# Fitting a nanobody to protocadherin gamma-A1

This site on a cadherin domain of human protocadherin gamma-A1 mixes oily side chains with polar groups along its strands and loops. A binder must cover the former while replacing the hydrogen bonds that the latter make with water.

Target sequence: TQAQYHINVPENVPLGTQLLMVNATDPDEGANGEVTYSFHNVDHRVAQIFRLDSYTGEISNKEPLDFEEYKMYSMEVQAQDGAGLMAKVKVLIKVLDVNDNAPEV

Starting nanobody: QVQLVESGGGLVQPGGSLRLSCAASGSSSSVYSEGWYRQAPGEQRESVASMFNGKRIRYADSVKGRFTISRDNAKNTVALQMNSLKPEDTAVYYCHAIIREDGIYDFYWGQGTQVTVSS

Backbone model:
Amino acid sequence: TQAQYHINVPENVPLGTQLLMVNATDPDEGANGEVTYSFHNVDHRVAQIFRLDSYTGEISNKEPLDFEEYKMYSMEVQAQDGAGLMAKVKVLIKVLDVNDNAPEV
Amino acid sequence: QVQLVESGGGLVQPGGSLRLSCAASGSSSSVYSEGWYRQAPGEQRESVASMFNGKRIRYADSVKGRFTISRDNAKNTVALQMNSLKPEDTAVYYCHAIIREDGIYDFYWGQGTQVTVSS
């Protein structure tokens, strides 16, 4: 299954917030359902901010999100099964600015 | 717009039980993820229990066998039954949900409810 994830996340989420559990496997390939997840071609800053659990595909933040630094994070997650087959999932994390204190609404 | 409201927190003696409930208001037609997190003062947030896409339930090792997450679809609530409570379970407990609508996932967050386990 070709999956693409787009999630809107407030910048003030606490550290360790579980954002997504990525699934890059094809259900029709059920005999090789166990996979290992890893980041593919991600920039060093993305790898510092986000944790990816290689067994579950869970993505969480290990550093604060900062709307002023990045308004959106883009990354690819790769899944490899025991037979060596590879699948990729694109993940877009849009950071929402929660400091909307403008009085002129 | 979706709002999450927790209830059921409080003070309990070690060995006791509490049941937390999280009610959602607004649209919830495509719930992707729901669960409970906790944070003790001075500590990092810890996932307690989560349920992804209705199929995968996970518990933290520290609560496995003592806590149970469940969902009441008719009331659109998710609950956390906490048995055999210990002082180290003392924390603010937050419910959360991720809802998918039109191909986009949105994060929703409760304000938290205090659970205190004290001898």
């Amino acid at each position: 299954t070709q999956a693409q994830y787009h999630i809107n996340v407030p910048e003030n989420v606490p550290l360790g917030t579980q954002l997504l559990m990525v699934n890059a496997t094809d259900p029709d390939e059920g005999a090789n359902g166990e996979v290992t997840y890893s980041f593919h071609n991600v920039d060093h800053r993305v790898a510092q901010i986000f944790r990816l659990d290689s067994y579950t595909g869970e993505i969480s933040n290990k550093e604060p999100l900062d709307f002023e630094e990045y308004k959106m994070y883009s990354m690819e997650v790769q899944a490899q099964d025991g037979a060596g087959l590879m699948a990729k999932v694109k993940v877009l994390i849009k950071v929402l600015d929660v400091n909307d204190n403008a009085p002129e609404v | 717009q979706v709002q999450l409201v927790e209830s059921g927190g409080g003070l309990v003696q070690p060995g006791g039980s509490l049941r937390l409930s999280c009610a959602a208001s607004g649209s919830s037609s495509s719930v992707y993820s729901e669960g409970w997190y906790r944070q003790a003062p001075g500590e990092q947030r810890e996932s307690v229990a989560s349920m992804f896409n209705g199929k995968r339930i996970r518990y933290a090792d520290s609560v496995k066998g003592r806590f149970t997450i469940s969902r009441d679809n008719a009331k659109n609530t998710v609950a956390l039954q906490m048995n055999s409570l210990k002082p180290e379970d003392t924390a603010v407990y937050y419910c959360h949900a991720i809802i998918r609508e039109d191909g986009i996932y949105d994060f929703y967050w409760g304000q938290g409810t205090q659970v205190t386990v004290s001898s």

All structures and binding outcomes here are computed, and none is measured. Numbering runs sequentially along each chain, not by an antibody scheme. Changes are always in the binder, whose binding loops are CDR1 to CDR3. Each design builds on the current lead, initially the starting nanobody.

## 1. R58Y

Problem: In CDR2, Arg58 touches and hydrogen-bonds to target Thr56 and forms a salt bridge with target Glu58. Is R58Y a stronger or weaker binder than the current lead?

Solution: Weaker, by prediction. No reliable pose emerges, but losing the charge pair is a plausible cause.

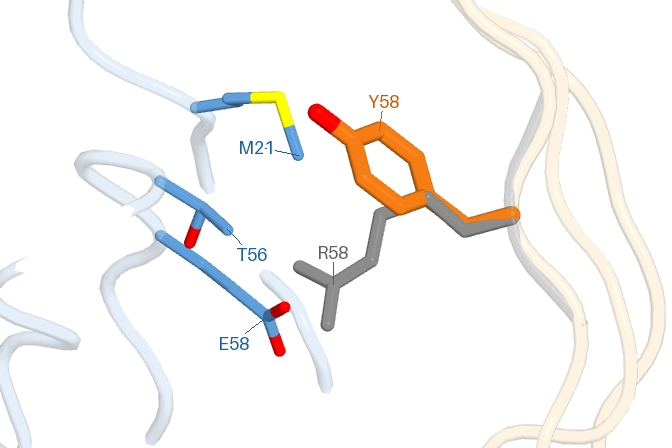
R58Y overlaid on the earlier pose, with the old side chain gray, the new orange, and target Met21, Thr56 and Glu58 blue. The close-ups each come from a single predicted structure, whose polar contacts are dashed; the description keeps to bonds found in a majority of the models.

## 2. F52V, I104H, Y105Q

Problem: CDR2's Phe52 rests on target Leu20 and Met21. In CDR3, Ile104 grazes target His6 and Asn8, while Tyr105 pairs backbones with both and covers target Tyr5 and Ile7. How do these changes affect complex formation?

Solution: It is predicted to be strongly disfavoured. The pose is uncertain, though removing two rings may cost hydrophobic contact.

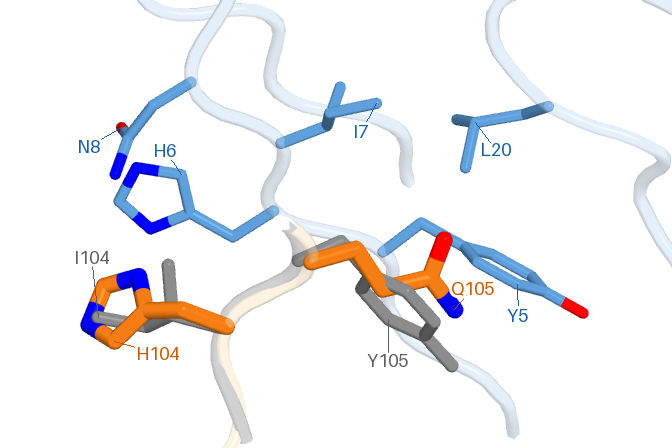
Y105Q and I104H overlaid on the earlier pose, beside target Tyr5 through Asn8.

## 3. F107L

Problem: CDR3's Phe107 lies against target Pro10, Val13 and Thr17. Should F107L bind worse than the current lead?

Solution: No, it is predicted to bind better and becomes the current lead. Leu107 meets target Ile7 instead, a shift that does not itself explain the gain.

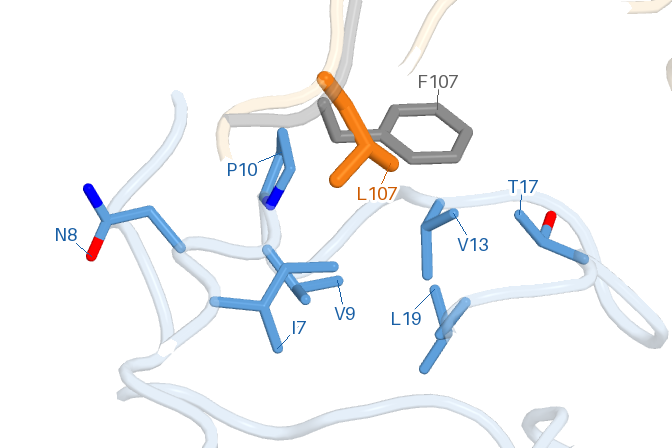
F107L with target Ile7, Pro10, Val13 and Thr17.

## 4. Y32H, S33K, R56H

Problem: In CDR1, Tyr32 touches target Leu20 and hydrogen-bonds to the target's Met21 backbone, while Ser33 has no lasting contact. CDR2's Arg56 leans on that methionine. Is this design stronger or weaker?

Solution: Predicted binding is stronger, and all three changes carry forward. Both histidines preserve the earlier contacts, and His32 adds packing against target Met21. Lys33 lies along target Gln18, hydrogen-bonding to its side chain and backbone, while binder Tyr37 loses its bond to that backbone. The added contacts may help, but no change is isolated.

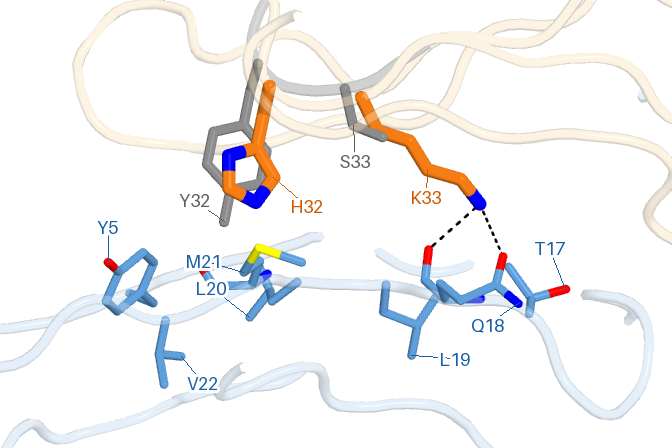
Y32H and S33K with target Gln18, Leu20 and Met21.

## 5. S29F, K33G, L107F

Problem: CDR1's Ser29 has no stable target partner, Lys33 holds target Gln18, and Leu107 touches target Ile7. What happens to complex formation?

Solution: It is predicted to be disfavoured. Phe29 and Gly33 make no lasting contact, Phe107 covers target Pro10, Val13, Thr17 and Leu19, and binder Tyr37 regains its bond. Losing the lysine's bonds and undoing F107L may both contribute.

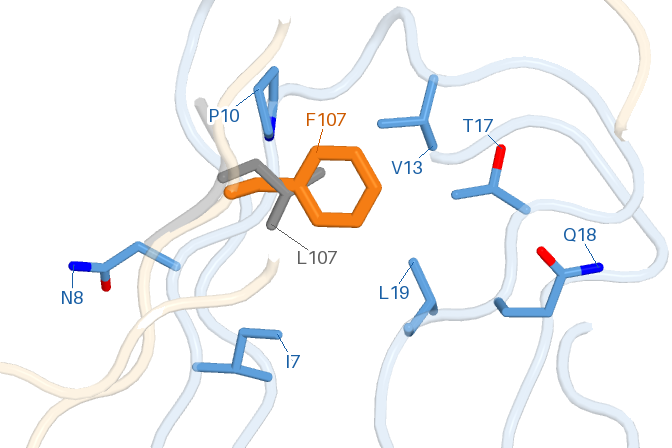
L107F with target Pro10, Val13, Thr17 and Leu19.

## 6. I104E, Y105F, D106K

Problem: Ile104 now rests on target His6, and Tyr105 also reaches target Leu20 and hydrogen-bonds to target Gln2. Neighbouring Asp106 bonds to target Asn8. Should this design bind worse?

Solution: Yes, far worse in the prediction. Phe105 retains the packing and backbone pairing but loses the bond to target Gln2. Glu104 bonds to target Asn8, which Lys106 only brushes. The new charged side chains may suit this strand poorly.

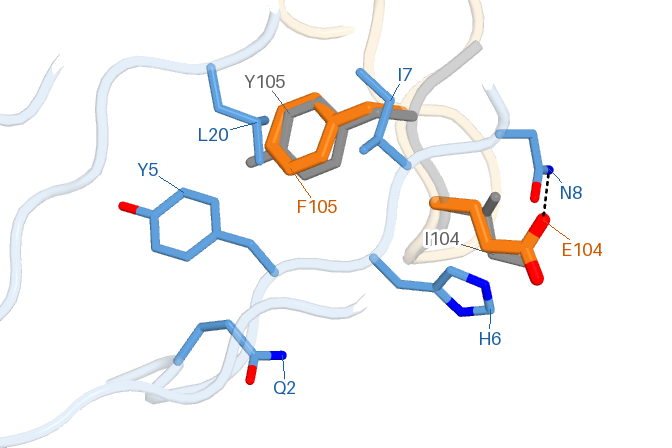
Y105F and I104E with target Gln2, His6 and Asn8.

## 7. R100K, I104M, Y105F, D106N

Problem: CDR3's Arg100 grazes target Gln2, while Ile104, Tyr105 and Asp106 line the target strand from Tyr5 to Asn8. Is this design stronger or weaker?

Solution: Neither: predicted binding is about level, and the current lead stays. Lys100 has no stable contact, Met104 covers target His6, Phe105 keeps the strand pairing, and Asn106 bonds to target Asn8. Since Y105F is tolerated here, design 6 probably suffers from I104E, D106K or both.

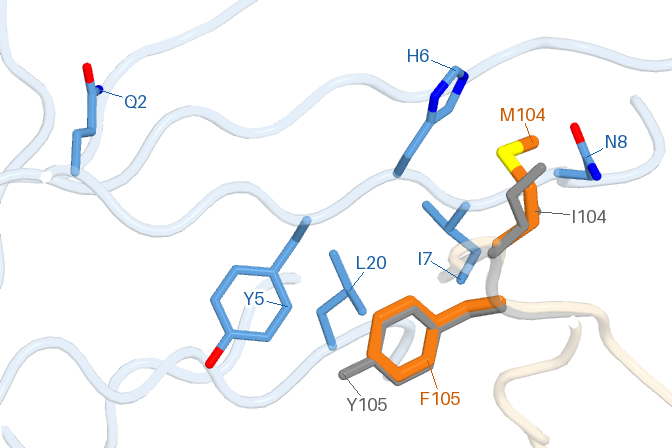
Y105F and I104M with target Tyr5, His6 and Ile7.

## 8. F52R, I104T, Y105I

Problem: Phe52 spans target Gln18 through Met21, Ile104 touches target His6, and Tyr105 covers target Tyr5, Ile7 and Leu20. How does complex formation respond?

Solution: It is predicted to be heavily disfavoured, with no dependable pose. As in design 2, both rings disappear, suggesting that at least one matters.

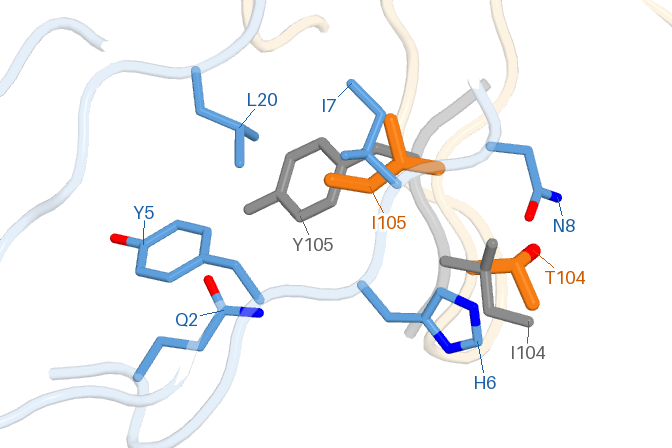
Y105I and I104T overlaid on the earlier pose, near target Tyr5, His6 and Ile7.

## 9. S29F, E34S, D106N, L107F

Problem: CDR1's Ser29 and Glu34 lack lasting target contacts, Asp106 bonds to target Asn8, and Leu107 meets target Ile7. Should this design bind worse?

Solution: No, it is expected to bind better and becomes the current lead. Phe29 and Ser34 remain unengaged, Asn106 keeps the bond, and Phe107 spreads over target Val9, Pro10, Val13, Thr17 and Leu19. Broader coverage may help, but design 3 favours leucine, so the gain may depend on the accompanying changes.

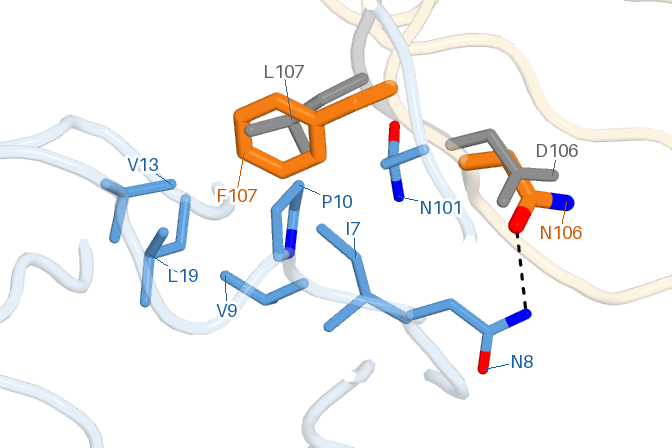
L107F and D106N with target Asn8, Val9, Pro10 and Val13.

## 10. H32Y, N53D, K55H, D102R

Problem: His32 sits against target Leu20 and Met21. Asn53 and Lys55 in CDR2 and Asp102 in CDR3 have no regular target partners. Is this design stronger or weaker?

Solution: Weaker, as modelled. Tyr32 keeps the bond to target Met21's backbone but loses the packing there, and binder Tyr105 leaves target Leu20. The other new residues stay unengaged, so lost packing is the likeliest cause.

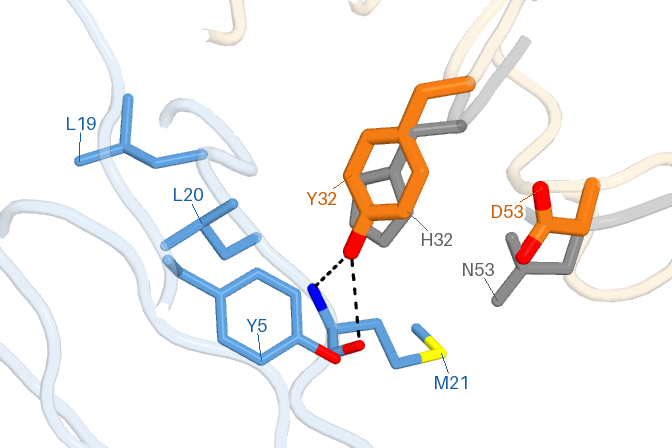
H32Y and N53D with target Leu20 and Met21.

## 11. H56I, R58F, N106L

Problem: His56 touches target Met21, Arg58 meets target Gln18 and pairs with target Glu58, and Asn106 bonds to target Asn8. What is the effect on complex formation?

Solution: It is predicted to be strongly disfavoured. Ile56 disengages, Phe58 only skims target Gln18, and Leu106 touches target Asn8 without bonding. Oily groups apparently cannot replace these interactions.

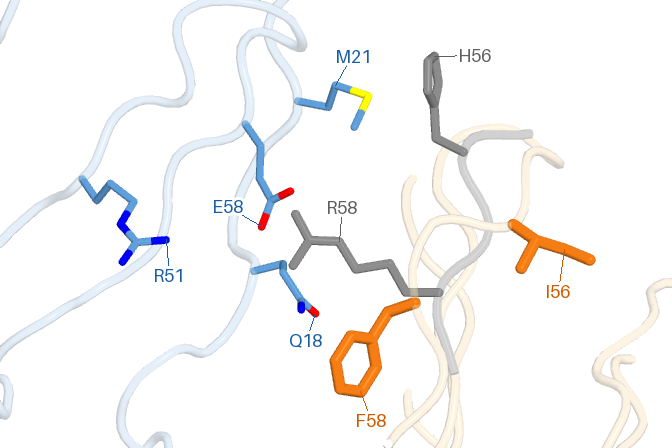
R58F and H56I with target Gln18, Met21 and Glu58.

## 12. H32V, S50T, F52H, I104E

Problem: His32 and Phe52 share target Leu20 and Met21, CDR2's Ser50 hydrogen-bonds to target Gln18, and Ile104 covers target His6. Should this design bind worse?

Solution: Yes, predicted binding is far worse. Without a trustworthy pose, contacts cannot explain why, though poorer hydrophobic coverage is plausible.

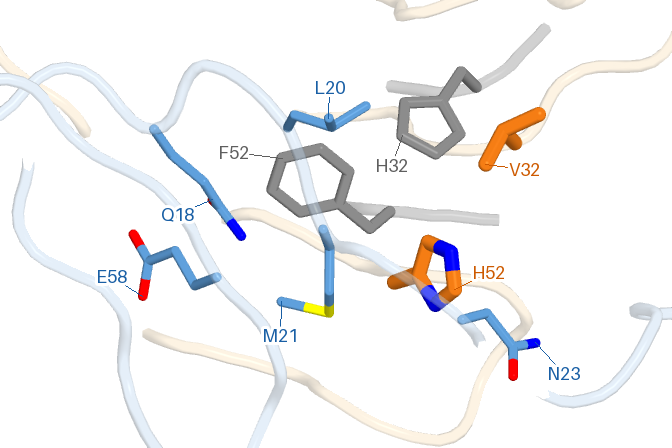
F52H and H32V with target Gln18, Leu20 and Met21.

## 13. F52I, I98V, I104A

Problem: Phe52 covers target Gln18, Leu20 and Met21, CDR3's Ile98 meets target Ile7 and Leu19, and Ile104 touches target His6. Is this design stronger or weaker?

Solution: Much weaker, by prediction. Ile52 misses target Leu20, while Val98 and Ala104 scarcely reach the target. All remain hydrophobic, so size and shape probably matter too.

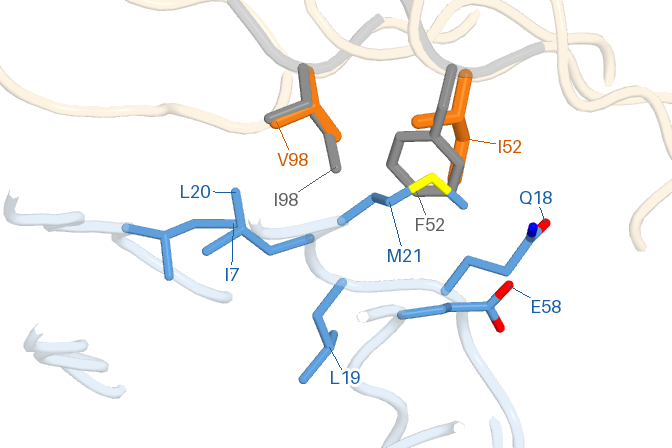
F52I and I98V with target Ile7, Leu19 and Leu20.

## 14. H32Y

Problem: His32 contacts target Leu20 and Met21 and bonds to the latter's backbone. How does H32Y alone affect complex formation?

Solution: It is predicted to be disfavoured. The bond survives and binder Tyr37 gains contact with target Pro14, but the packing losses of design 10 recur. The smaller histidine ring seems to fit better.

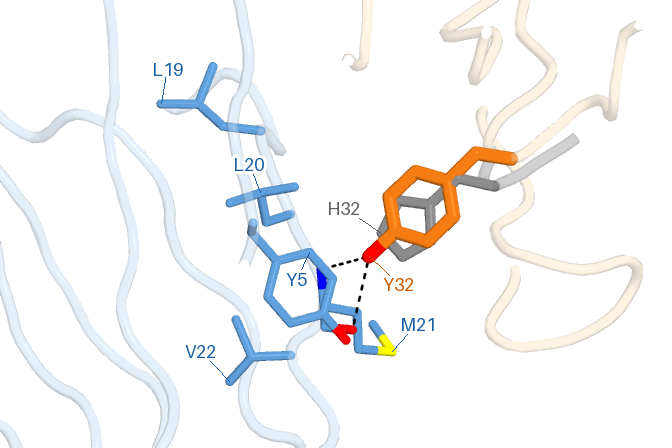
H32Y with target Tyr5, Leu20 and Met21.

## 15. K55H

Problem: Lys55 makes no persistent target contact. Should K55H bind worse?

Solution: No, predicted binding is about the same, and the current lead stays. His55 is equally unengaged, which probably explains the tolerance.

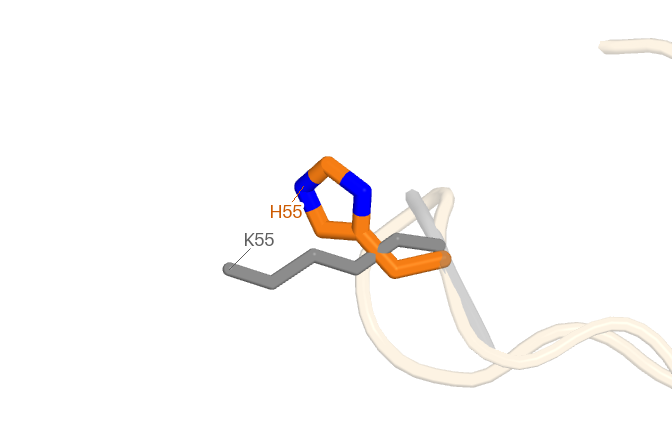
K55H, with no target residue near enough to draw.

## 16. N106L

Problem: Asn106 hydrogen-bonds to target Asn8. Is N106L stronger or weaker?

Solution: Weaker, as computed. Leu106 rests against target Asn8, and binder Phe52 gains contact with target Leu19. Leucine's side chain cannot hydrogen-bond, and the extra packing apparently fails to compensate.

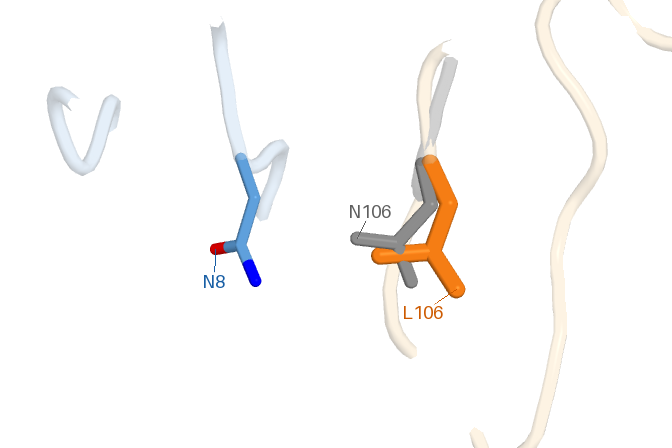
N106L with target Asn8.

## What this target wants

The best overall is design 9, predicted to bind far better than the start, with a confidently modelled interface. It carries S29F, Y32H, S33K, E34S, R56H and D106N.

Final sequence: QVQLVESGGGLVQPGGSLRLSCAASGSSFSVHKSGWYRQAPGEQRESVASMFNGKHIRYADSVKGRFTISRDNAKNTVALQMNSLKPEDTAVYYCHAIIREDGIYNFYWGQGTQVTVSS

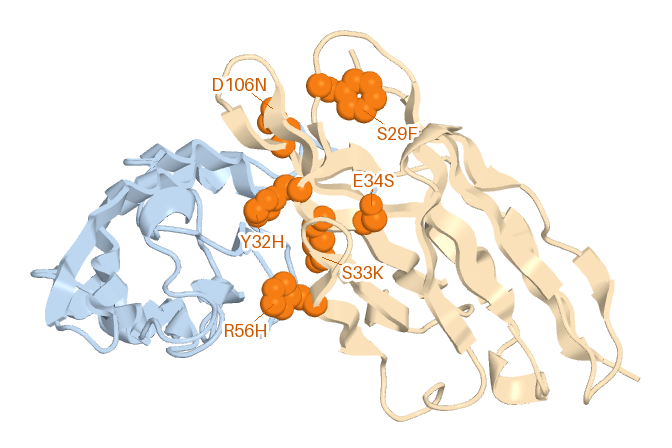
The final complex, with the target pale blue, the binder pale orange, and side chains that differ from the start as orange spheres.

The predictions favour a CDR3 that pairs backbones with target His6 and Asn8, with an aromatic ring at binder position 105 and sizeable hydrophobic side chains at 98 and 104. Position 106 is best given Asn or Asp to hydrogen-bond with target Asn8, while 107 takes Leu or Phe, apparently depending on context.

Over target Leu20 and Met21, they favour binder His32 and Phe52, with His56 alongside. Binder Lys33 and Ser50 supply hydrogen bonds to target Gln18, and binder Arg58 offers a positive charge to target Glu58.

Single changes argue against tyrosine at binder positions 32 and 58 and leucine at 106. Combined changes warn, less specifically, against shrinking the hydrophobic contacts or making them polar.